# Fitting an antibody to a hydrophobic patch with an acidic border

A surface of exposed leucines and phenylalanines bordered by carboxylates poses an awkward chemical problem. A binder has to cover the hydrocarbon closely while leaving the acids either solvated or paired. Our target, a polymerase nucleotidyl transferase domain-containing protein, offers such a surface to an antibody Fv.

Target sequence: MRPSEVLEKNREAIREATKRFNAANPRVFGSVARGEDRPDSDLDILVDALPGTTLFDLGGLLEELTDIMRGTEIHLLTPGDFPERVRVKVLQEAKPV

Starting Fv: VH: EVQLVESGGGLVQPGGSLRLSCAASGYTGSFNLINWVRQAPGKGLEWVGRINLNSGDTQYSGKFKGRFTISADTSKNTAYLQMNSLRAEDTAVYYCARMEYDRGLTLKVWGQGTLVTVSS VL: DIQMTQSPSSLSASVGDRVTITCRSSQSLLRSNGVNVLEWYQQKPGKAPKLLIYKASTLQSGVPSRFSGSGSGTDFTLTISSLQPEDFATYYCFQIRDDILTFGQGTKVEIK

This is the structural model for those sequences.
């Protein structure tokens, strides 16, 4: 199953998990956002940390998303996890979950 | 797979300076966090601090705040530990470890360590 | 920084013994989501530490089932149900509650 299809089946679960772990604004980027994903592609998810969000909160979110979408490799990042030289481009290509 | 290699250890006189490197190779997916951990001979582990290799954001143990500086070169996927005004108690093996978010924010990938000896 | 105190500092045991190591934190490691943010590491001489247990009680993949973790809040326990020759090592607890992380001082398990 392609990550784009896995995303479609799980959009609401992703939104709810994002809230539960003190994050916001879940988006996809990379091959899924460009419509170029293949069955072995990653699902690249971008979130904003809210005030007071810890590394443990984000690690917990990644763990839950991985469990929800078992069989698909999940990458979870924030804008701050990108080098400045690529951050703008990633933010421009990102599409809301 | 992710691999970490420390370098830059050696013998230095008290008051001297030394910069350690931690080169990361292999893919690093979510959150690119490198931690420095040291261990004096016959002693326990001490967490020194960490850096996000991509953003340059750092955190330090209160013990080392102001004494050591952690930095990164994102183009080389390398973290550094700059140590100044070294003292005998800074003699230790210095490890770097990548923090893995899979299953709860763990130090799963470690380098082999580099020995720093501060001796007159 | 959160202080982590292990007990005992060292112990001697024979193969087959049940071994118990405790770790006490100066602040609760129980997050509001019900997870204890406490880990256990094993270190053999000349080697980097190895993860055994995370979230206080979850066994890392590939770690023998004779290892178990328990406890909540400020008091935690690592148990080895039947000590094997390869288990003679130093064990550390490690807390990840906030941005500043700390190890316990270690517990050395020696052959009797």
């Amino acid at each position: 199953m392609r990550p784009s299809e896995v995303l479609e089946k799980n959009r609401e679960a992703i939104r709810e998990a994002t809230k539960r772990f003190n994050a916001a604004n879940p988006r996809v980027f990379g091959s899924v956002a460009r419509g170029e994903d293949r069955p072995d592609s990653d699902l690249d998810i971008l979130v904003d940390a809210l005030p007071g969000t810890t590394l443990f909160d984000l690690g917990g979110l990644l763990e839950e998303l991985t469990d929800i979408m078992r069989g698909t490799e999940i990458h979870l990042l924030t804008p701050g996890d990108f080098p400045e030289r690529v951050r703008v481009k990633v933010l421009q290509e990102a599409k809301p979950v | 797979e992710v691999q970490l290699v420390e370098s830059g250890g050696g013998l230095v006189q008290p008051g001297g300076s030394l910069r350690l490197s931690c080169a990361a190779s292999g893919y690093t997916g979510s959150f690119n966090l490198i931690n420095w951990v040291r261990q004096a001979p016959g002693k326990g582990l001490e967490w020194v601090g960490r850096i996000n290799l991509n953003s340059g954001d750092t955190q330090y143990s209160g013990k080392f705040k102001g004494r050591f500086t952690i930095s990164a070169d994102t183009s080389k996927n390398t973290a550094y530990l700059q140590m100044n005004s070294l003292r005998a108690e800074d003699t230790a093996v210095y490890y770097c470890a990548r923090m893995e978010y899979d299953r709860g924010l763990t130090l799963k990938v470690w380098g082999q360590g580099t020995l720093v000896t501060v001796s007159s | 920084d959160i202080q982590m105190t292990q007990s005992p500092s060292s112990l001697s045991a024979s193969v087959g013994d049940r071994v118990t190591i405790t770790c006490r934190s100066s602040q609760s490691l129980l997050r509001s989501n019900g997870v204890n943010v406490l880990e256990w590491y094993q270190q053999k001489p000349g080697k980097a530490p190895k993860l055994l247990i995370y979230k206080a009680s979850t066994l890392q993949s590939g770690v023998p089932s004779r290892f178990s973790g328990s406890g909540s809040g400020t008091d935690f326990t690592l148990t080895i149900s039947s000590l094997q020759p390869e288990d003679f090592a130093t064990y550390y607890c490690f807390q990840i509650r906030d941005d500043i992380l700390t190890f316990g001082q270690g517990t050395k398990v020696e052959i009797k």

Both the structures and the effects of substitutions on binding are computed, with nothing measured. Antibody residues carry H: or L: and are numbered sequentially along each chain; target residues have no prefix.

The target's helical L55 and F56 form the center. Initially, H:L33, H:R50, H:Y101 and H:L105 surround L55, while H:L105, L:R31, L:V35, L:V37 and L:I96 cover F56. H:S30 and H:F31 reach the strand at L76, and H:N52 hydrogen-bonds to D81. At the border, L:R31 pairs with D57, and both H:R103 and L:K55 pair with E63. Each candidate is built on the baseline, the best design up to that point.

## The heavy-chain loops at D81 and E63

Variant H:N54→F/H:Y101→W/L:K55→H behaves as a compromised binder in the model. Previously H:N54 hydrogen-bonds to the D81 backbone and rests on P83, H:Y101 covers L55 and G59, and L:K55 pairs with E63. The new side chains have no reliable placement. Phenylalanine lacks the amide, tryptophan needs more room and histidine is mostly neutral, so any could be responsible.

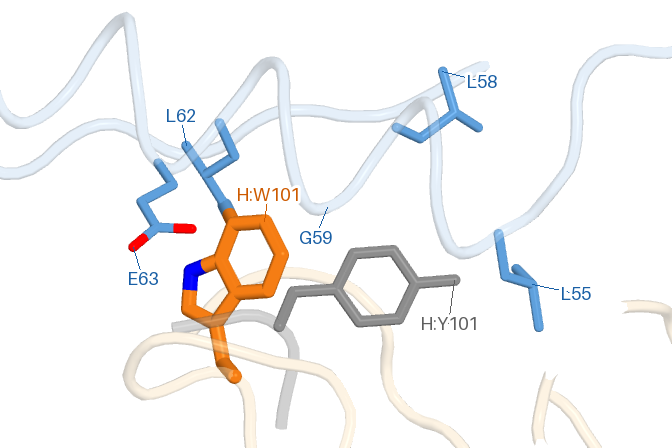
H:Y101→W near target L55, G59 and L62, with the old side chain gray, the new one orange and target residues blue. In every panel, a dashed line is a polar contact in that particular model; the text follows the consensus of the predictions, so the two can differ.

The H:N54→L variant's affinity is estimated to be lower than the baseline's. Its pose is uncertain, but this substitution stands alone. Leucine is about the size of asparagine and cannot make its hydrogen bond to the D81 backbone, suggesting that polarity matters here.

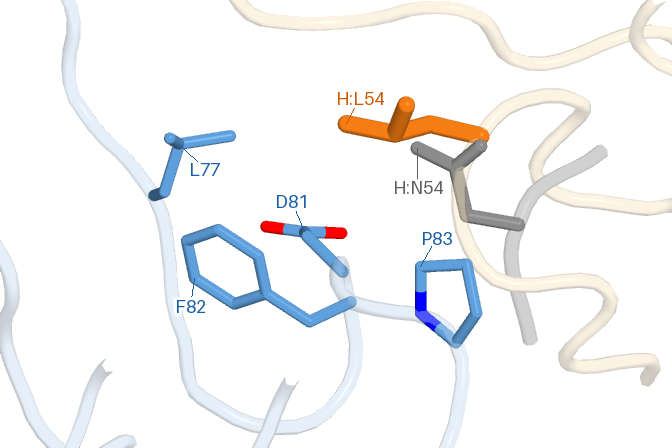
H:N54→L beside target D81, F82 and P83.

In silico, H:G104→S/H:L105→Y should lower affinity. In this stretch of CDR-H3, the glycine grazes E63 and the leucine spans L55 and F56. Neither replacement settles into a dependable position. Serine may restrict the backbone, or tyrosine may crowd the central patch.

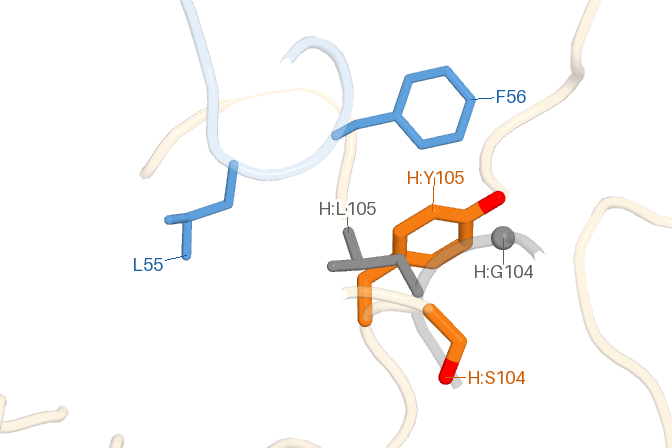
H:G104→S/H:L105→Y with target L55 and F56.

The H:R103→Y variant is predicted to be a worse binder than the baseline. Arginine lies against E63 and forms a salt bridge with it. Tyrosine's position is unresolved, but it cannot supply that charge, which plausibly explains the loss.

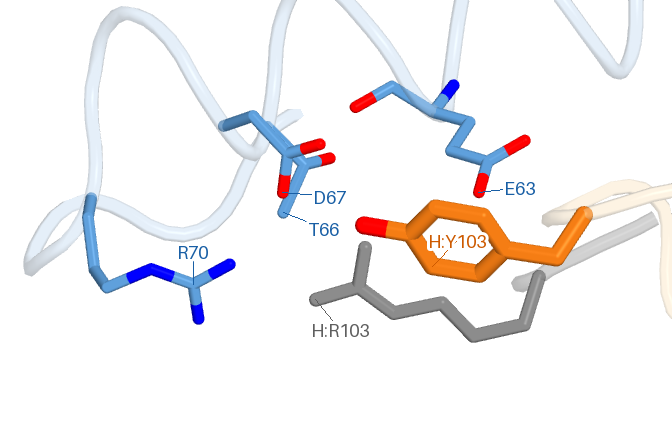
H:R103→Y overlaid on the earlier design's pose, near target E63, D67 and R70.

## The helix around F56 and its flanks

Per the model, H:Y101→F/L:V37→A/L:R97→L probably enhances recognition, and it becomes the baseline. Without its hydroxyl, the H:101 ring shifts from L55 and G59 to G59 and L62. The smaller L:A37 still meets F56. In CDR-L3, L:L97 makes a backbone hydrogen bond to T54 where arginine had no stable contact. That suggests the loop sits differently, although the credit belongs to the set.

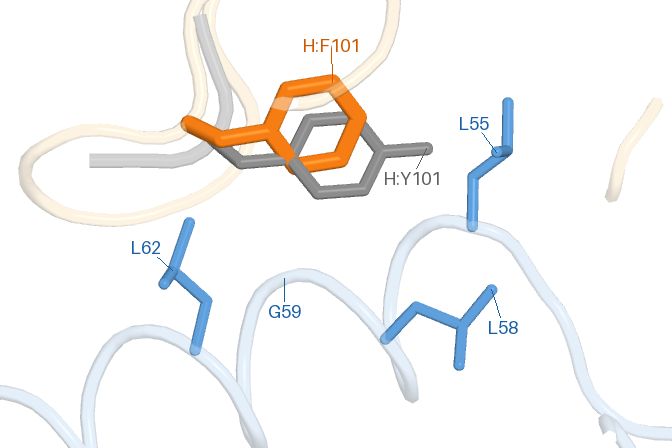
H:Y101→F among target L55, L58, G59 and L62.

With H:S55→R/L:K55→I/L:D99→P, predicted affinity decreases sharply. The baseline's H:S55 hydrogen-bonds to the G80 backbone, L:K55 pairs with E63, and L:D99 just reaches L55. No trustworthy arrangement emerges for their replacements. Losing polar anchors on opposite flanks could be enough, and proline may also distort CDR-L3.

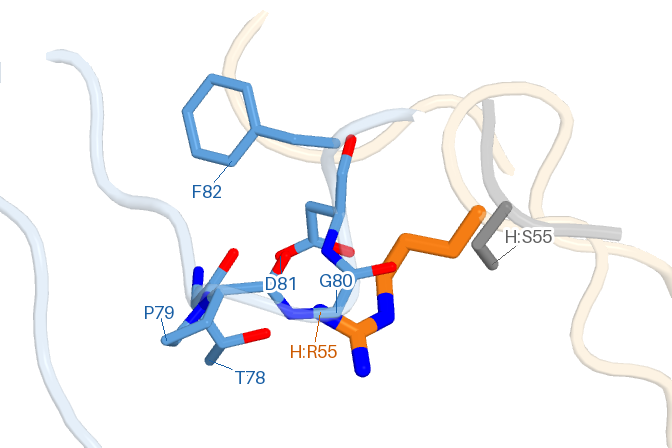
H:S55→R overlaid on the earlier design's pose, near target P79, G80 and D81.

Variant L:R31→Y behaves as a greatly improved binder in the model and is carried forward. By now this CDR-L1 arginine has only F56 as a steady partner. Tyrosine lies against F21, F56 and D57 and hydrogen-bonds to D57. Nearby, L:V35 loosens from F56, but L:L97 moves onto it, and L:D99 gains T54 and a hydrogen bond to the L55 backbone. Tyrosine seems to answer both demands of the site, offering a ring to the aromatics and a hydroxyl to the acid.

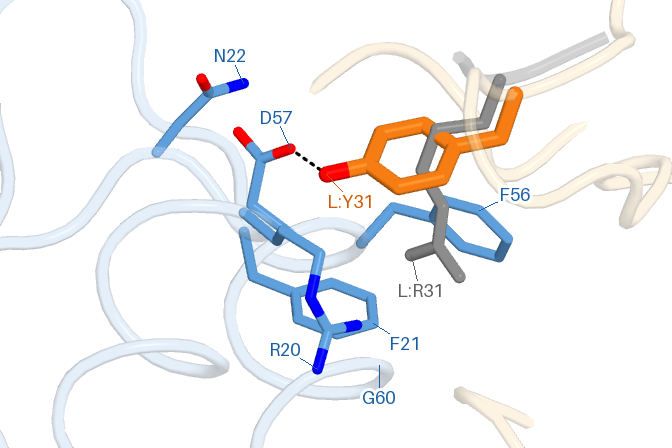
L:R31→Y with target F21, F56 and D57.

## From the L76 strand across to L55

The affinity of H:F31→Y/H:N54→F/H:L105→D is estimated to be far below the baseline's. At H:31, contacts with L58, L76 and D81 give way to L76 and L77, including a hydrogen bond to the L76 backbone. H:F54 rests on P83, which asparagine now only brushes, and H:F101 meets L62. However, H:D105 hardly reaches L55 and F56, which leucine covered. A carboxylate facing that patch is my main suspect, though it is not tested alone.

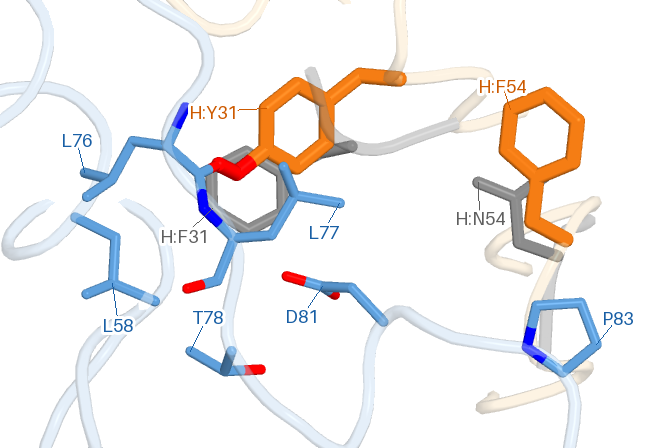
H:F31→Y/H:N54→F near target L58, L76, L77 and P83.

In silico, H:R50→E/H:N54→S/H:D57→I should lower affinity substantially. All lie in CDR-H2, where H:R50 leans on L55, H:N54 skims D81 to P83, and H:D57 grazes G80. The variant's geometry is too uncertain to read. Arginine's contribution here appears to be packing, which a shorter, acidic glutamate may not reproduce.

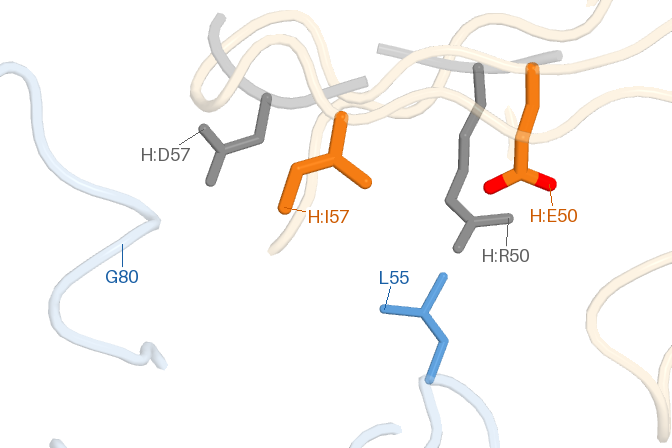
H:R50→E/H:D57→I with target L55 and G80.

The H:G29→F/H:D102→G variant looks like a better binder in the prediction and becomes the baseline. Neither original residue holds a steady contact. H:F29 now extends CDR-H1 onto H75, while H:G102 comes lightly against E63. The added ring contact may help, as may removing a negative charge near a glutamate; the two are not separated.

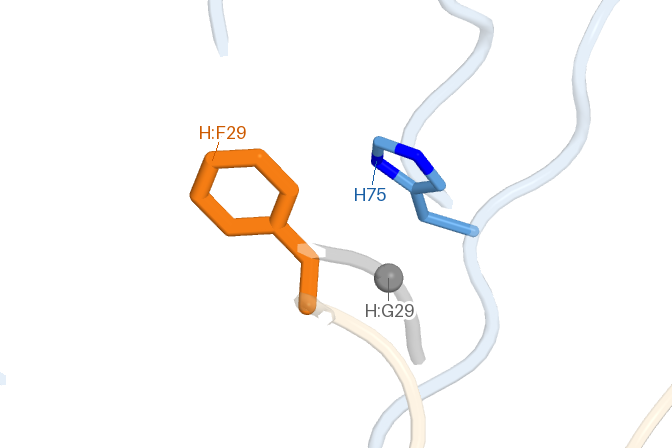
H:G29→F beside target H75.

## CDR-L1 and CDR-H1 at the edges

Per the model, L:V35→D probably impairs recognition. Valine makes only glancing contact with F56, so there is little packing to lose. Aspartate, however, sits close to E63, and repulsion between the carboxylates is the likely cost.

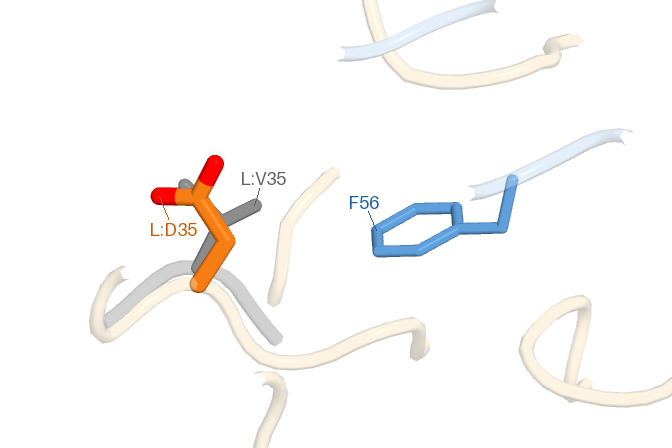
L:V35→D near target F56.

With H:S30→N, predicted affinity is roughly maintained, and the baseline keeps serine. Both side chains hydrogen-bond to the L76 backbone, and asparagine also reaches L62. The extra contact apparently adds little.

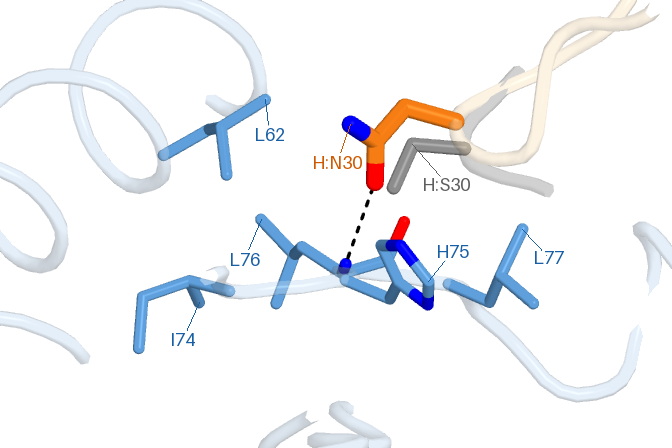
H:S30→N near target L62, H75 and L76.

Variant H:S30→E/H:R50→D/L:K55→S behaves as a severely compromised binder in the model. The hydrogen bond to the L76 backbone, the packing on L55 and the salt bridge to E63 all disappear, with no stable replacements at those positions. H:F31 also leaves L77, although H:F101 gains L58. These losses probably add up, and the Fv becomes more negative opposite an acidic border.

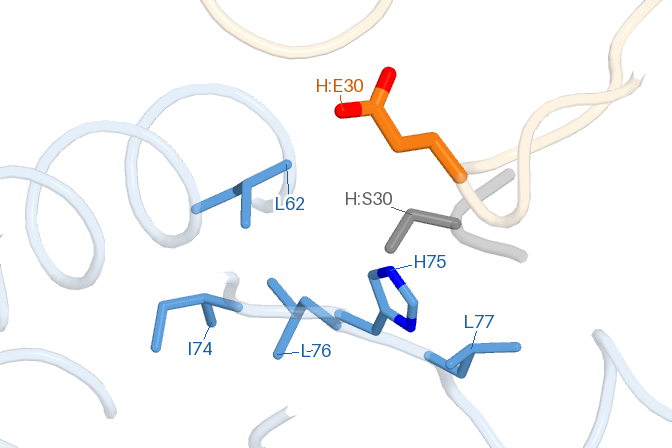
H:S30→E near target L62, L76 and L77.

## CDR-H3 and the light chain over the central patch

The affinity of H:G104→R/L:A37→I is estimated to be much lower than the baseline's. Glycine sits just off E63 and alanine against F56; neither larger residue can be placed with confidence. Arginine near E63 sounds attractive, but both candidates that replace this glycine fare badly. Crowding at either position is plausible, though unproven.

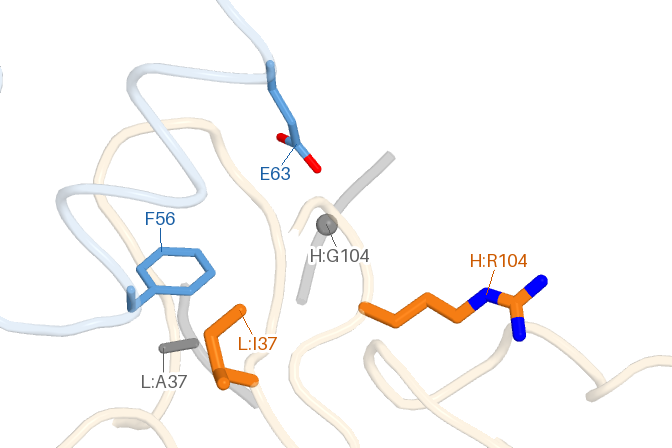
H:G104→R/L:A37→I with target F56 and E63.

In silico, H:F101→D/L:D99→N should lower affinity. L:N99 preserves the T54 contact and the hydrogen bond to the L55 backbone, whereas H:D101 loses the ring's hold on L55 and G59. H:F31 shifts onto those residues, abandoning L76, L77 and D81, and H:L105 also reaches G59. It looks as though neighbors fill the vacancy at the strand's expense, pointing to H:101 as the likelier cause.

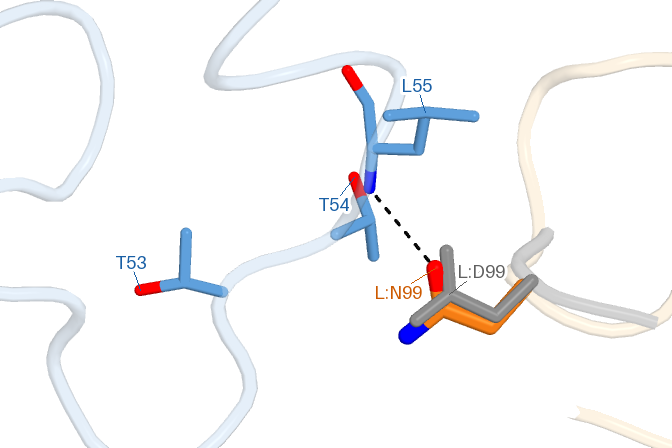
L:D99→N beside target T53, T54 and L55.

The H:M99→L/H:K108→G/L:I100→L variant is predicted to be a better binder than the baseline and is adopted. H:L99 only brushes L55, as methionine did, and the other two positions have no steady contact before or after. L:D99 gains packing on L55. These contacts hardly explain the result; an indirect adjustment of the CDR3 loops is possible.

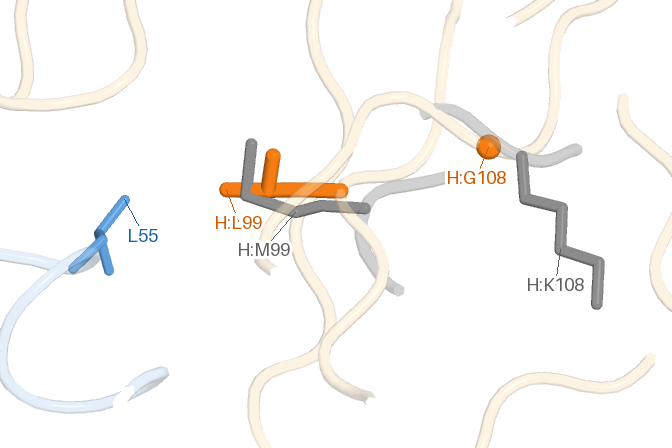
H:M99→L/H:K108→G with target L55.

Per the model, H:F31→L/H:S55→R/H:F101→Y probably impairs recognition severely. H:L31 scarcely reaches L55, L77 and D81, where phenylalanine sat against L58, L77 and D81. H:R55 touches G80 but loses serine's hydrogen bond. H:Y101 trades L55 for L58, L62 and L76 while keeping G59, and H:N54 closes on D81 and F82. Meanwhile L:D99 loses its hold on T54 and L55. The new contacts seemingly fail to repay the lost anchors.

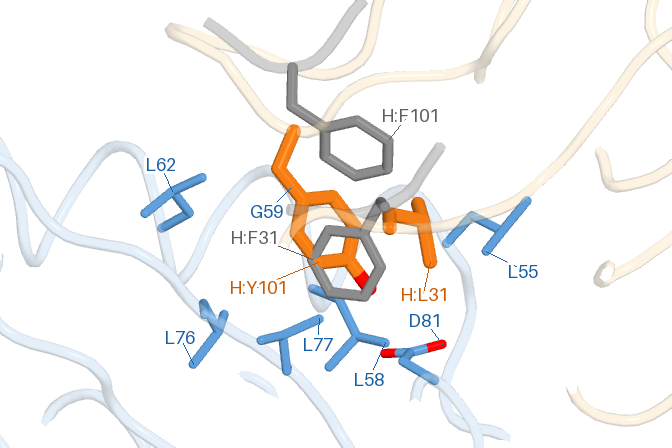
H:F31→L/H:F101→Y among target L55, L58, L62, L76 and L77.

## What this surface asks of a binder

The best design combines H:G29→F/H:M99→L/H:Y101→F/H:D102→G/H:K108→G with L:R31→Y/L:V37→A/L:R97→L/L:I100→L. It is predicted to bind far better than the starting Fv, with a confidently modelled interface.

Final Fv: VH: EVQLVESGGGLVQPGGSLRLSCAASGYTFSFNLINWVRQAPGKGLEWVGRINLNSGDTQYSGKFKGRFTISADTSKNTAYLQMNSLRAEDTAVYYCARLEFGRGLTLGVWGQGTLVTVSS VL: DIQMTQSPSSLSASVGDRVTITCRSSQSLLYSNGVNALEWYQQKPGKAPKLLIYKASTLQSGVPSRFSGSGSGTDFTLTISSLQPEDFATYYCFQILDDLLTFGQGTKVEIK

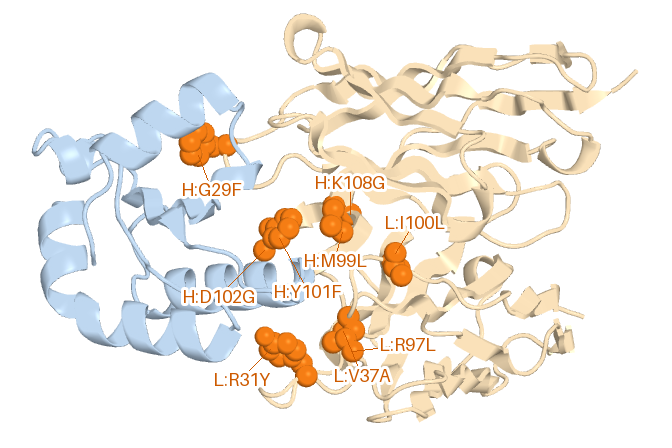
The final complex, with the target pale blue, the binder pale orange and side chains that differ from the start as orange spheres.

The predictions favor close, nonpolar coverage of L55 and F56, supplied by H:L33, H:F101, H:L105, L:A37 and L:I96, with H:R50 also packing on L55. Aromatic rings extend that coverage: H:F31 onto L58 and L77, and H:F29 onto H75. The clearest single preference is tyrosine at L:31, which packs on F21 and F56 while hydrogen-bonding to D57.

Around the border, the favored designs keep H:N52 for D81, H:S55 for the G80 backbone, L:D99 for the L55 backbone and L:K55 for E63. Asparagine is preferred to leucine at H:54 and arginine to tyrosine at H:103, while H:30 accepts serine or asparagine.

The predictions argue against a new carboxylate near E63. On the weaker evidence of combined substitutions, they also disfavor acids facing the hydrophobic center, extra bulk at H:104 or L:37, and giving up the polar anchors at the edges.